Antibody Fv variants against a Frischella VbhA family antitoxin

Target sequence: MTYGKHKISVQEREKRKHDIEQALAIISLEGQYPGINVISTYDDYINGELTWEECSALIPLAAIKDLRIQHHAS

Starting Fv: VH: QVQLVQSGAEVKKPGSSVKVSCKASGGDFDLLKVSWVRQAPGQGLEWMGRIRFLAGRANYAQKFQGRVTITADESTSTAYMELSSLRSEDTAVYYCASPRYNVWRFNGPMAIWGQGTMVTVSS VL: DIQMTQSPSSLSASVGDRVTITCRASQGDPEQSAWYQQKPGKAPKLLIYDASNLQTGVPSRFSGSGSGTDFTFTISSLQPEDIATYYCQQKLGSLKTFGGGTKVEIK

Co-folded model of the target and the binder:
Amino acid sequence: MTYGKHKISVQEREKRKHDIEQALAIISLEGQYPGINVISTYDDYINGELTWEECSALIPLAAIKDLRIQHHAS
Amino acid sequence: QVQLVQSGAEVKKPGSSVKVSCKASGGDFDLLKVSWVRQAPGQGLEWMGRIRFLAGRANYAQKFQGRVTITADESTSTAYMELSSLRSEDTAVYYCASPRYNVWRFNGPMAIWGQGTMVTVSS
Amino acid sequence: DIQMTQSPSSLSASVGDRVTITCRASQGDPEQSAWYQQKPGKAPKLLIYDASNLQTGVPSRFSGSGSGTDFTFTISSLQPEDIATYYCQQKLGSLKTFGGGTKVEIK
Repeated sequence: MTYGKHKISVQEREKRKHDIEQALAIISLEGQYPGINVISTYDDYINGELTWEECSALIPLAAIKDLRIQHHAS
Repeated sequence: QVQLVQSGAEVKKPGSSVKVSCKASGGDFDLLKVSWVRQAPGQGLEWMGRIRFLAGRANYAQKFQGRVTITADESTSTAYMELSSLRSEDTAVYYCASPRYNVWRFNGPMAIWGQGTMVTVSS
Repeated sequence: DIQMTQSPSSLSASVGDRVTITCRASQGDPEQSAWYQQKPGKAPKLLIYDASNLQTGVPSRFSGSGSGTDFTFTISSLQPEDIATYYCQQKLGSLKTFGGGTKVEIK
């Protein structure tokens, strides 16, 4: 069983999921929460639709979009 | 709250194509991911595919690969589903749907649904 | 892709009865199943996500459980307003598949 267009293994998917969840848990202890565009981008990385390089390139754009959403949702 | 509003009903001839739109409105203007689901009269739900708005990548169910094209226009918060080479079996209601997000949820279920678009294929 | 078997395809029960619907998927992400209710002429409504979590505003008589690729959906005490068709959904990463549906009627 493989995931996404890059056909990553189940083990690789679980590793990606664990790594991202750990990073987000550390951020939440500081009272910071990523927005929906950032979460959606990491989700596609976890599931093998993005390489790390593609994901990393998209995160700054996703974060900018999330700032606009935060201003509207306050 | 996000609402998904779809384009109106269509009547098409066999062999033609149909393109259905799904526009997000309300609170959050950026659609993250949109799935397309169809339902023929008296039949069950069929998941057709999905698209992620950021970078515009689509995934398709095997049954529809080659006939369906799902696209997104981020500037208008609108997703599109185009189905080509229509047959009478493609007569169905076509829905768009999107997950409800929260900070700790990856890849959520389809909590937000459009109203549906009836597409009738007849000679 | 995911192959789905949802059982039964239809059932008839009395008000107050316990109703159980099952799904089996050929593969899928652990604990990532969902259940939807659909009434005629309406879009589906999400009831259960992540196998066992109730969507906001869904009555507590609805529940879900399961592990791996086998999932169950239960209505603890069937009510007249629960007449509908119910669908399970499984995912494998970015791909999703619905079960065939279960039509629930009152005797």

The site on the antitoxin was mostly helical. The heavy chain covered an acidic pair (target D43 and D44) and hydrophobic residues including target I20, L24, I36 and I39, while the light chain met the N-terminal loop at target M1 and Y3. Binder residues are labelled heavy or light, with sequential numbering along each chain. All structures and changes in binding reported here were predicted, not measured. Each variant was made from the template, meaning the best design up to that point.

1. Heavy L32R + heavy F106M replaced a CDR-H1 leucine lying against target I36, N37 and S40, and a CDR-H3 ring lying against target I20, L24, I39, D43 and I46. The pair was predicted to worsen binding greatly. No reliable pose emerged, but disturbing two largely hydrophobic contacts was a plausible cause.

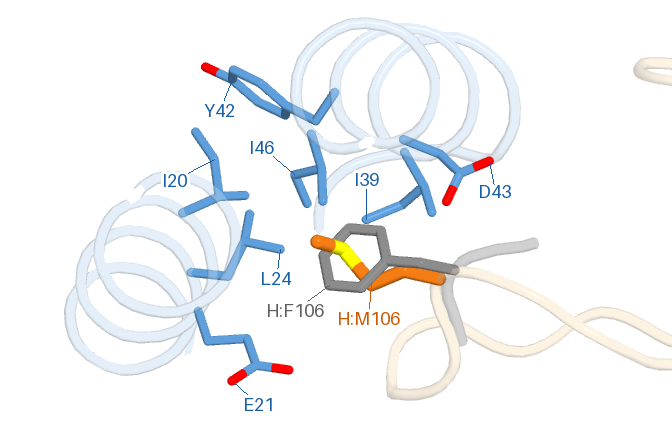
Heavy F106M near target I20, L24 and I39, with the old side chain gray, the new one orange and target residues blue. The close-ups each come from a single predicted structure, whose polar contacts are dashed; the text goes by what most predictions agree on, which may be fewer bonds.

2. Heavy Y101N + heavy F106Y changed two CDR-H3 rings, the first resting on target I36 and the second on the patch around target I39. As a result, predicted affinity decreased. The new contacts were uncertain; the added polarity may have suited these surfaces poorly.

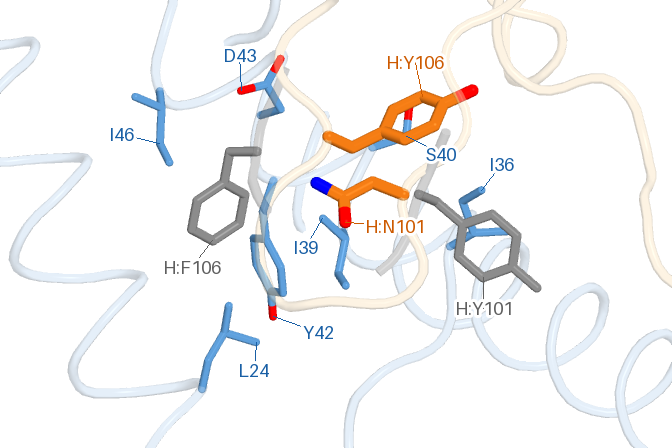
Heavy Y101N + heavy F106Y with target L24, I36, I39 and D43.

3. Heavy K33Y + heavy L54I altered a lysine salt-bridged to target D43 and D44, and a CDR-H2 leucine touching target L58 and A62. The computed consequence was weakened binding. The complex could not be modelled with confidence, and neither substitution could be singled out.

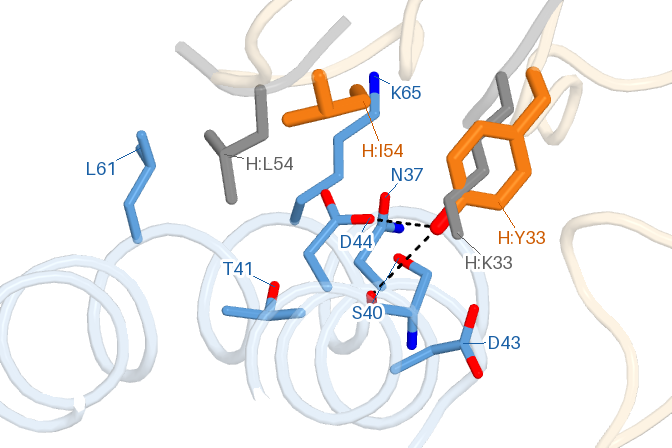
Heavy K33Y + heavy L54I with target D43, D44 and L61.

4. Heavy V103P + heavy F106I replaced a valine against target Y33 and the ring on the target I39 patch. Together they tended to worsen modelled binding. Without a dependable pose, the reason remained open.

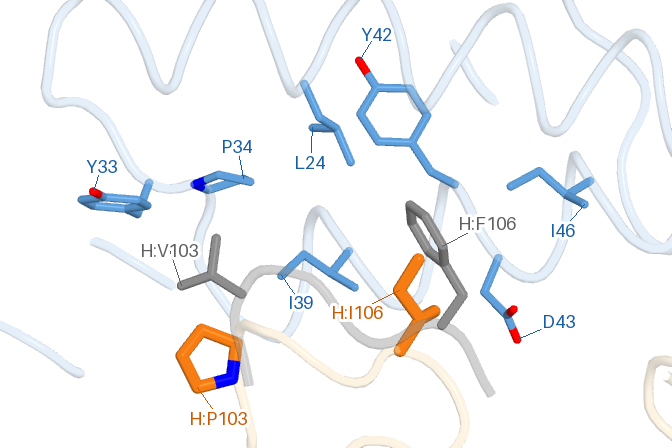
Heavy V103P + heavy F106I with target Y33, I39 and I46.

5. Heavy R52H + heavy V103P changed a CDR-H2 arginine that paired with target D44 and touched L50, along with the valine on target Y33. Predicted affinity increased as a result, and this variant became the template. The histidine hydrogen-bonded to the side chain and backbone of target S40 while staying against D44. The proline only grazed target I39, and heavy W104 lost target L24. A compact polar ring probably fitted well here, although its effect was not isolated.

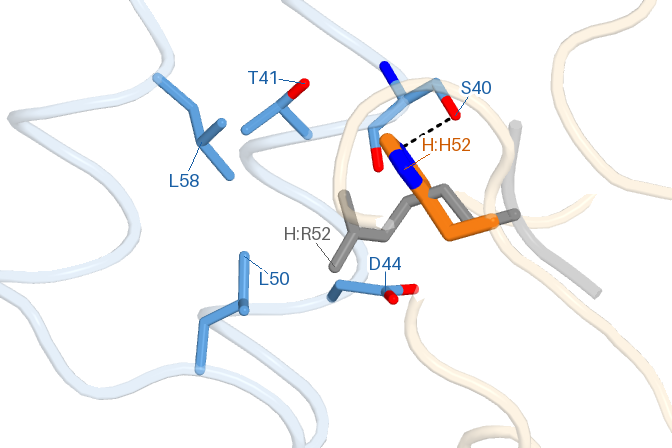
Heavy R52H with target S40, T41 and D44.

6. Heavy D30W + light L92A replaced an aspartate salt-bridged to target K65 and a CDR-L3 leucine against target M1 and Y3. The predicted consequence was much weaker binding. The tryptophan reached target I69, the alanine scarcely met target Y3, and heavy H52 lost its bond to the target S40 side chain. One new contact apparently could not repay these losses.

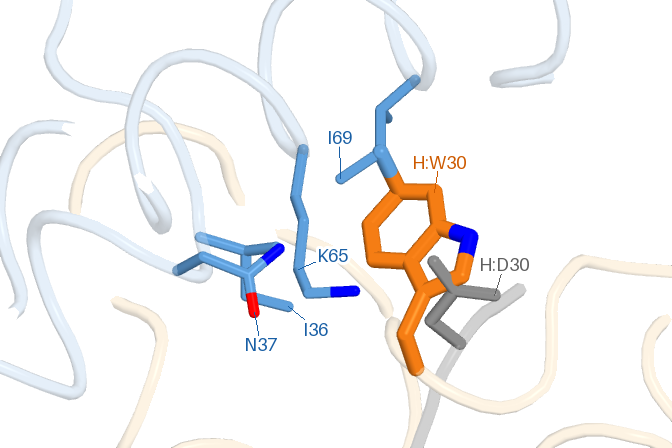
Heavy D30W with target K65 and I69.

7. Heavy F106R + light G93L changed the ring on the target I39 patch and a glycine that brushed target Y3 and N47. This combination was expected to worsen binding sharply. No trustworthy pose was found, but a charge among hydrophobic side chains would likely be costly.

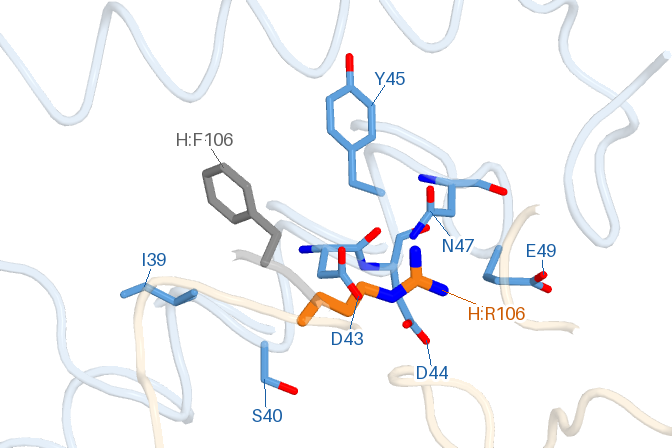
Heavy F106R overlaid on the template's pose, with target I39, D43 and D44.

8. Heavy A55N + heavy R57N altered an alanine just reaching target L50 and L58, and an arginine that paired with target E54, touched L50 and lay near K5. Predicted affinity held, and the template was kept. Heavy N55 hydrogen-bonded to target D44 and heavy N57 to target E49. These bonds, with relief of the repulsion from target K5, may have offset the lost salt bridge.

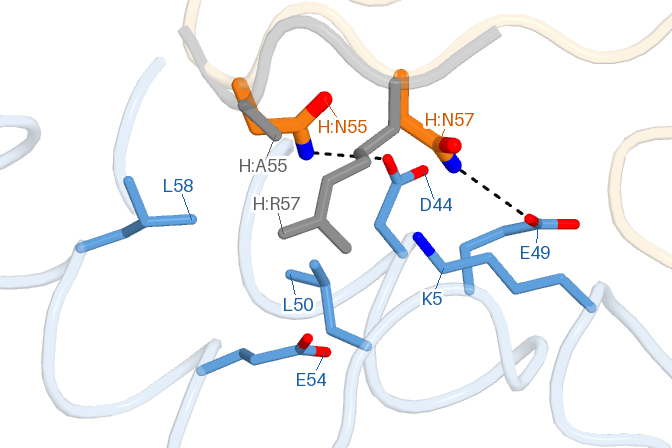
Heavy A55N + heavy R57N with target K5, D44, E49 and E54.

9. Heavy L32A + light E31D shortened a leucine against target I36 and N37, and a CDR-L1 glutamate with no lasting target contact. The computed consequence was greatly strengthened binding, and both substitutions entered the template. The alanine still touched target I36, while the aspartate found no steady partner. Heavy H52 traded its bond to the target S40 side chain for bonds to target T41, the heavy N107 backbone bonded to target D43, and light K91 no longer sat near the like-charged target R13. The Fv may have settled more comfortably, but neither substitution could be credited alone.

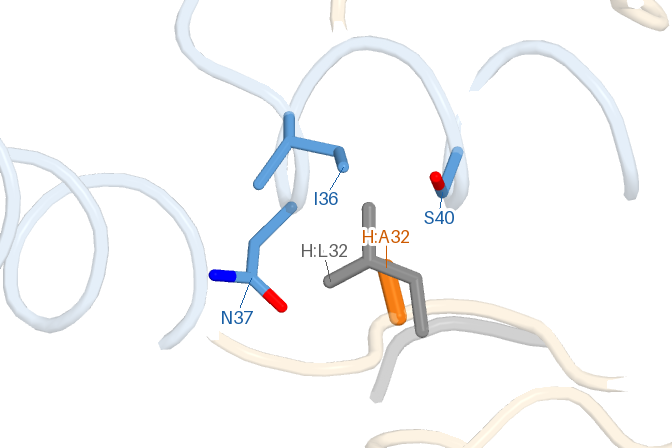
Heavy L32A with target I36, N37 and S40.

10. Light D29G + light S94Y replaced an aspartate that hydrogen-bonded to target Y3 and paired with R13, and a serine against target E49. The pair tended to worsen predicted binding. The glycine made no stable contact, and the tyrosine lay on target G4. Losing the aspartate's interactions or adding the bulky ring could each have contributed.

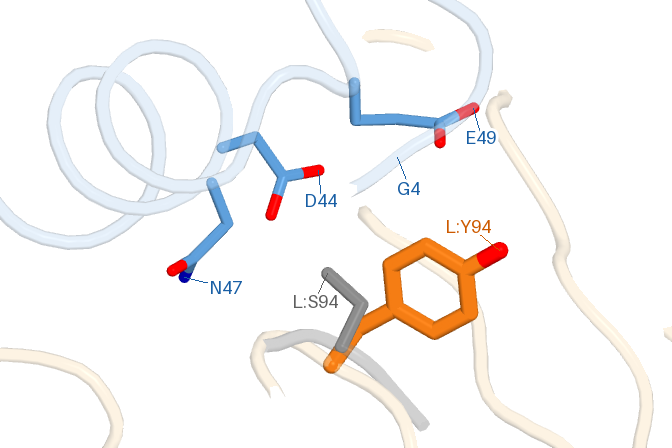
Light S94Y with target G4, N47 and E49.

11. Heavy D28T + light S94A changed an aspartate resting on target H72 and A73, and the serine on target E49. Modelled affinity held, so the template stayed. The threonine retained target A73 and the alanine retained target E49, suggesting that neither the original charge nor the serine hydroxyl was essential.

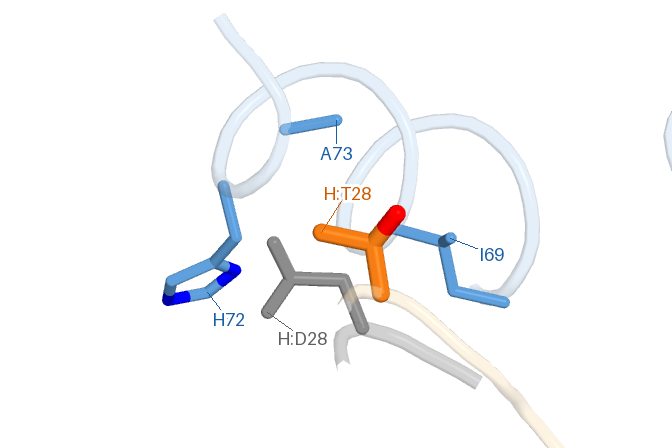
Heavy D28T with target I69, H72 and A73.

12. Heavy N102F + light S94Y put rings in place of an asparagine skimming target I39 and the serine on target E49. The predicted consequence was weakened binding. The phenylalanine had no steady partner, and the tyrosine again moved to target G4. Both rings seemingly added bulk for little return, despite extra packing by heavy Y101 and heavy W104.

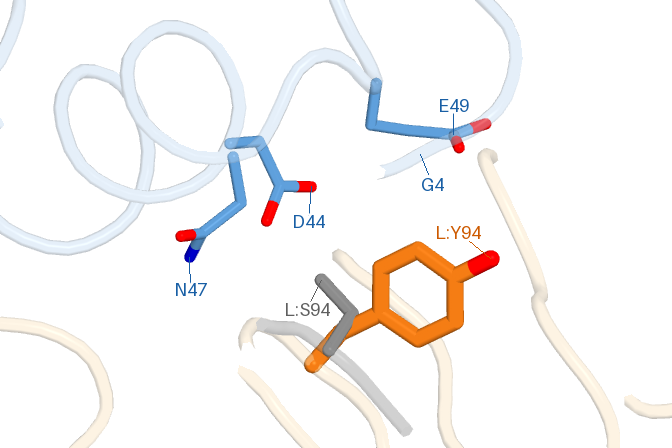
Light S94Y with target G4, D44 and E49.

13. Heavy R57G + light L92R replaced the arginine engaging target E54 and the E49 backbone, and the leucine on target M1 and Y3. They were predicted to worsen binding greatly. The glycine lost contact, and the bond from heavy N107 to target D43 disappeared. The new arginine kept the leucine's partners and bonded to the target T2 backbone. A looser CDR-H2, or a charge on a nonpolar contact, may have been responsible.

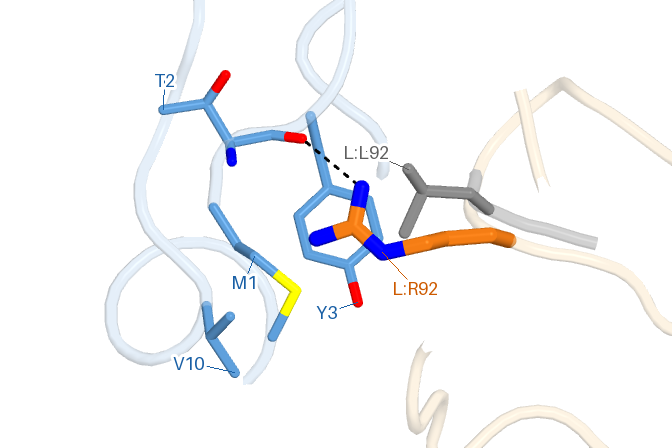
Light L92R with target M1, T2 and Y3.

14. Heavy D28G + heavy F106L altered the aspartate on target H72 and A73, and the ring on target I20, I39, D43 and I46. The resulting predicted affinity was about the same, and the template was retained. The glycine only brushed target I69, while the leucine nestled against target I20, L24 and I39. This patch apparently accepted a suitably shaped aliphatic side chain.

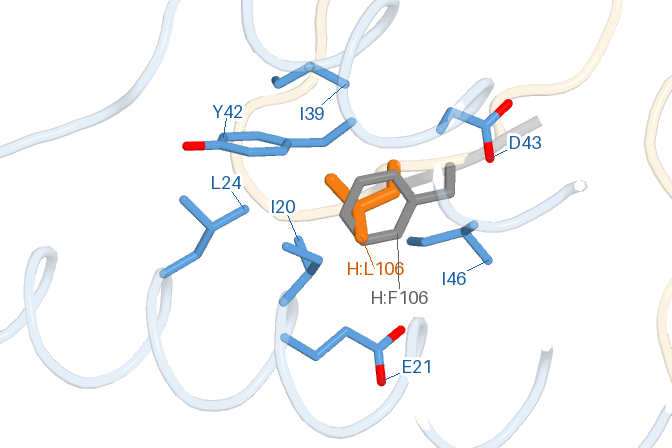
Heavy F106L with target I20, L24 and I39.

15. Heavy L54Y + light L92K replaced two leucines, one against target L61 and A62 and the other against target M1 and Y3. The modelled consequence was far weaker binding. Both positions kept their partners, with the tyrosine adding target K65 and the lysine bonding to the target T2 backbone. However, heavy D30 lost target K65, heavy N107 lost its bond to target D43, and light K91 again approached target R13. These indirect changes may have outweighed the gains.

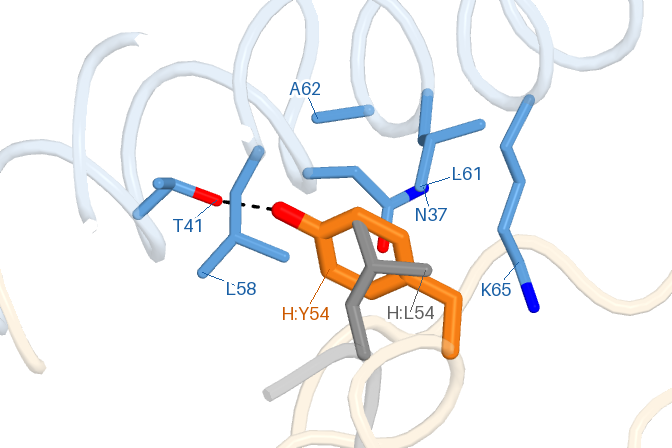
Heavy L54Y with target L61, A62 and K65.

16. Heavy L54Y + light S94Y enlarged the leucine on target L61 and A62 and the serine on target E49. Together they worsened computed binding by a wide margin. Heavy Y54 touched target N37, A62 and K65 and bonded to the target L58 backbone, while light Y94 stayed on target E49. Heavy H52 lost its bonds to target T41, suggesting that the added bulk had shifted the interface.

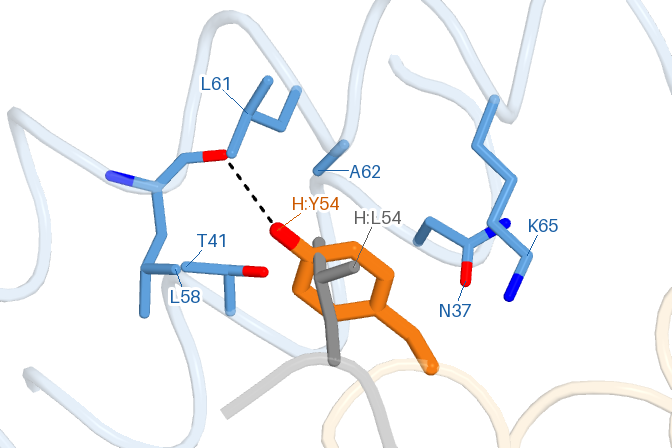
Heavy L54Y with target N37, L58, A62 and K65.

17. Heavy K33N + light L92I changed the lysine that touched target S40 and paired with D43 and D44, and the leucine on target M1 and Y3. Predicted affinity held, leaving the template in place. The isoleucine preserved the leucine's packing, whereas the asparagine hardly reached target S40 and D44. The salt bridges seemed dispensable, perhaps offset by new CDR-H1 packing and a restored bond from heavy H52 to target S40.

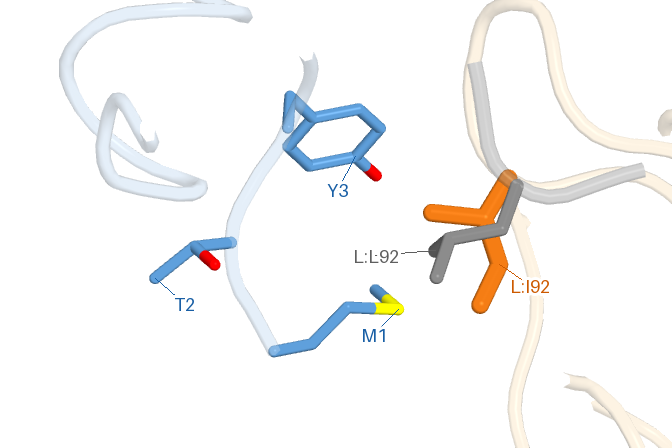
Light L92I with target M1, T2 and Y3.

The best design overall was variant 9, carrying heavy L32A + heavy R52H + heavy V103P + light E31D. It was predicted to bind far better than the starting Fv, and its interface was modelled with confidence.

Final Fv: VH: QVQLVQSGAEVKKPGSSVKVSCKASGGDFDLAKVSWVRQAPGQGLEWMGRIHFLAGRANYAQKFQGRVTITADESTSTAYMELSSLRSEDTAVYYCASPRYNPWRFNGPMAIWGQGTMVTVSS VL: DIQMTQSPSSLSASVGDRVTITCRASQGDPDQSAWYQQKPGKAPKLLIYDASNLQTGVPSRFSGSGSGTDFTFTISSLQPEDIATYYCQQKLGSLKTFGGGTKVEIK

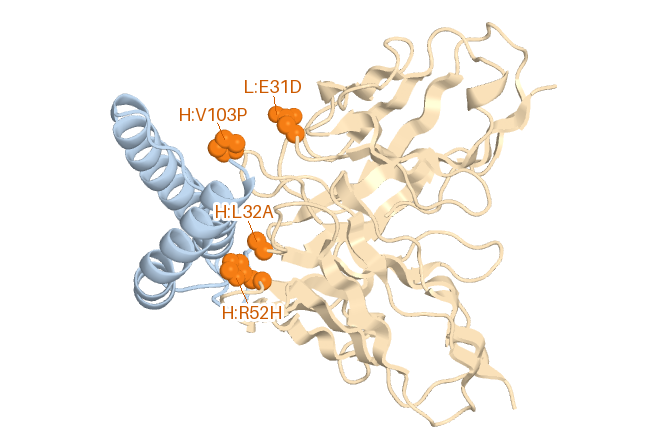
The whole final complex, with the target pale blue, the binder pale orange and side chains that differ from the start as orange spheres.

The predictions favored compact side chains facing the target helix from I36 to D44: alanine at heavy 32 against I36, and histidine at heavy 52 hydrogen-bonding to S40 and T41. These arrived with light D31 and heavy P103, and because all substitutions came in pairs, every single-position preference was an inference. Heavy R50 and heavy K33 met the target's acidic pair, although asparagine was tolerated at heavy 33. At the edges, the favored design kept salt bridges from heavy D30 to target K65 and from light D29 to target R13.

The predictions also favored hydrophobic packing, with phenylalanine or leucine at heavy 106, leucine at heavy 54, and leucine or isoleucine at light 92. Light 94 did best with a small residue, while heavy 28 was permissive. The changes they argued against were positive charge at heavy 32, heavy 106 or light 92, alanine at light 92, and tyrosine at heavy 54 or light 94.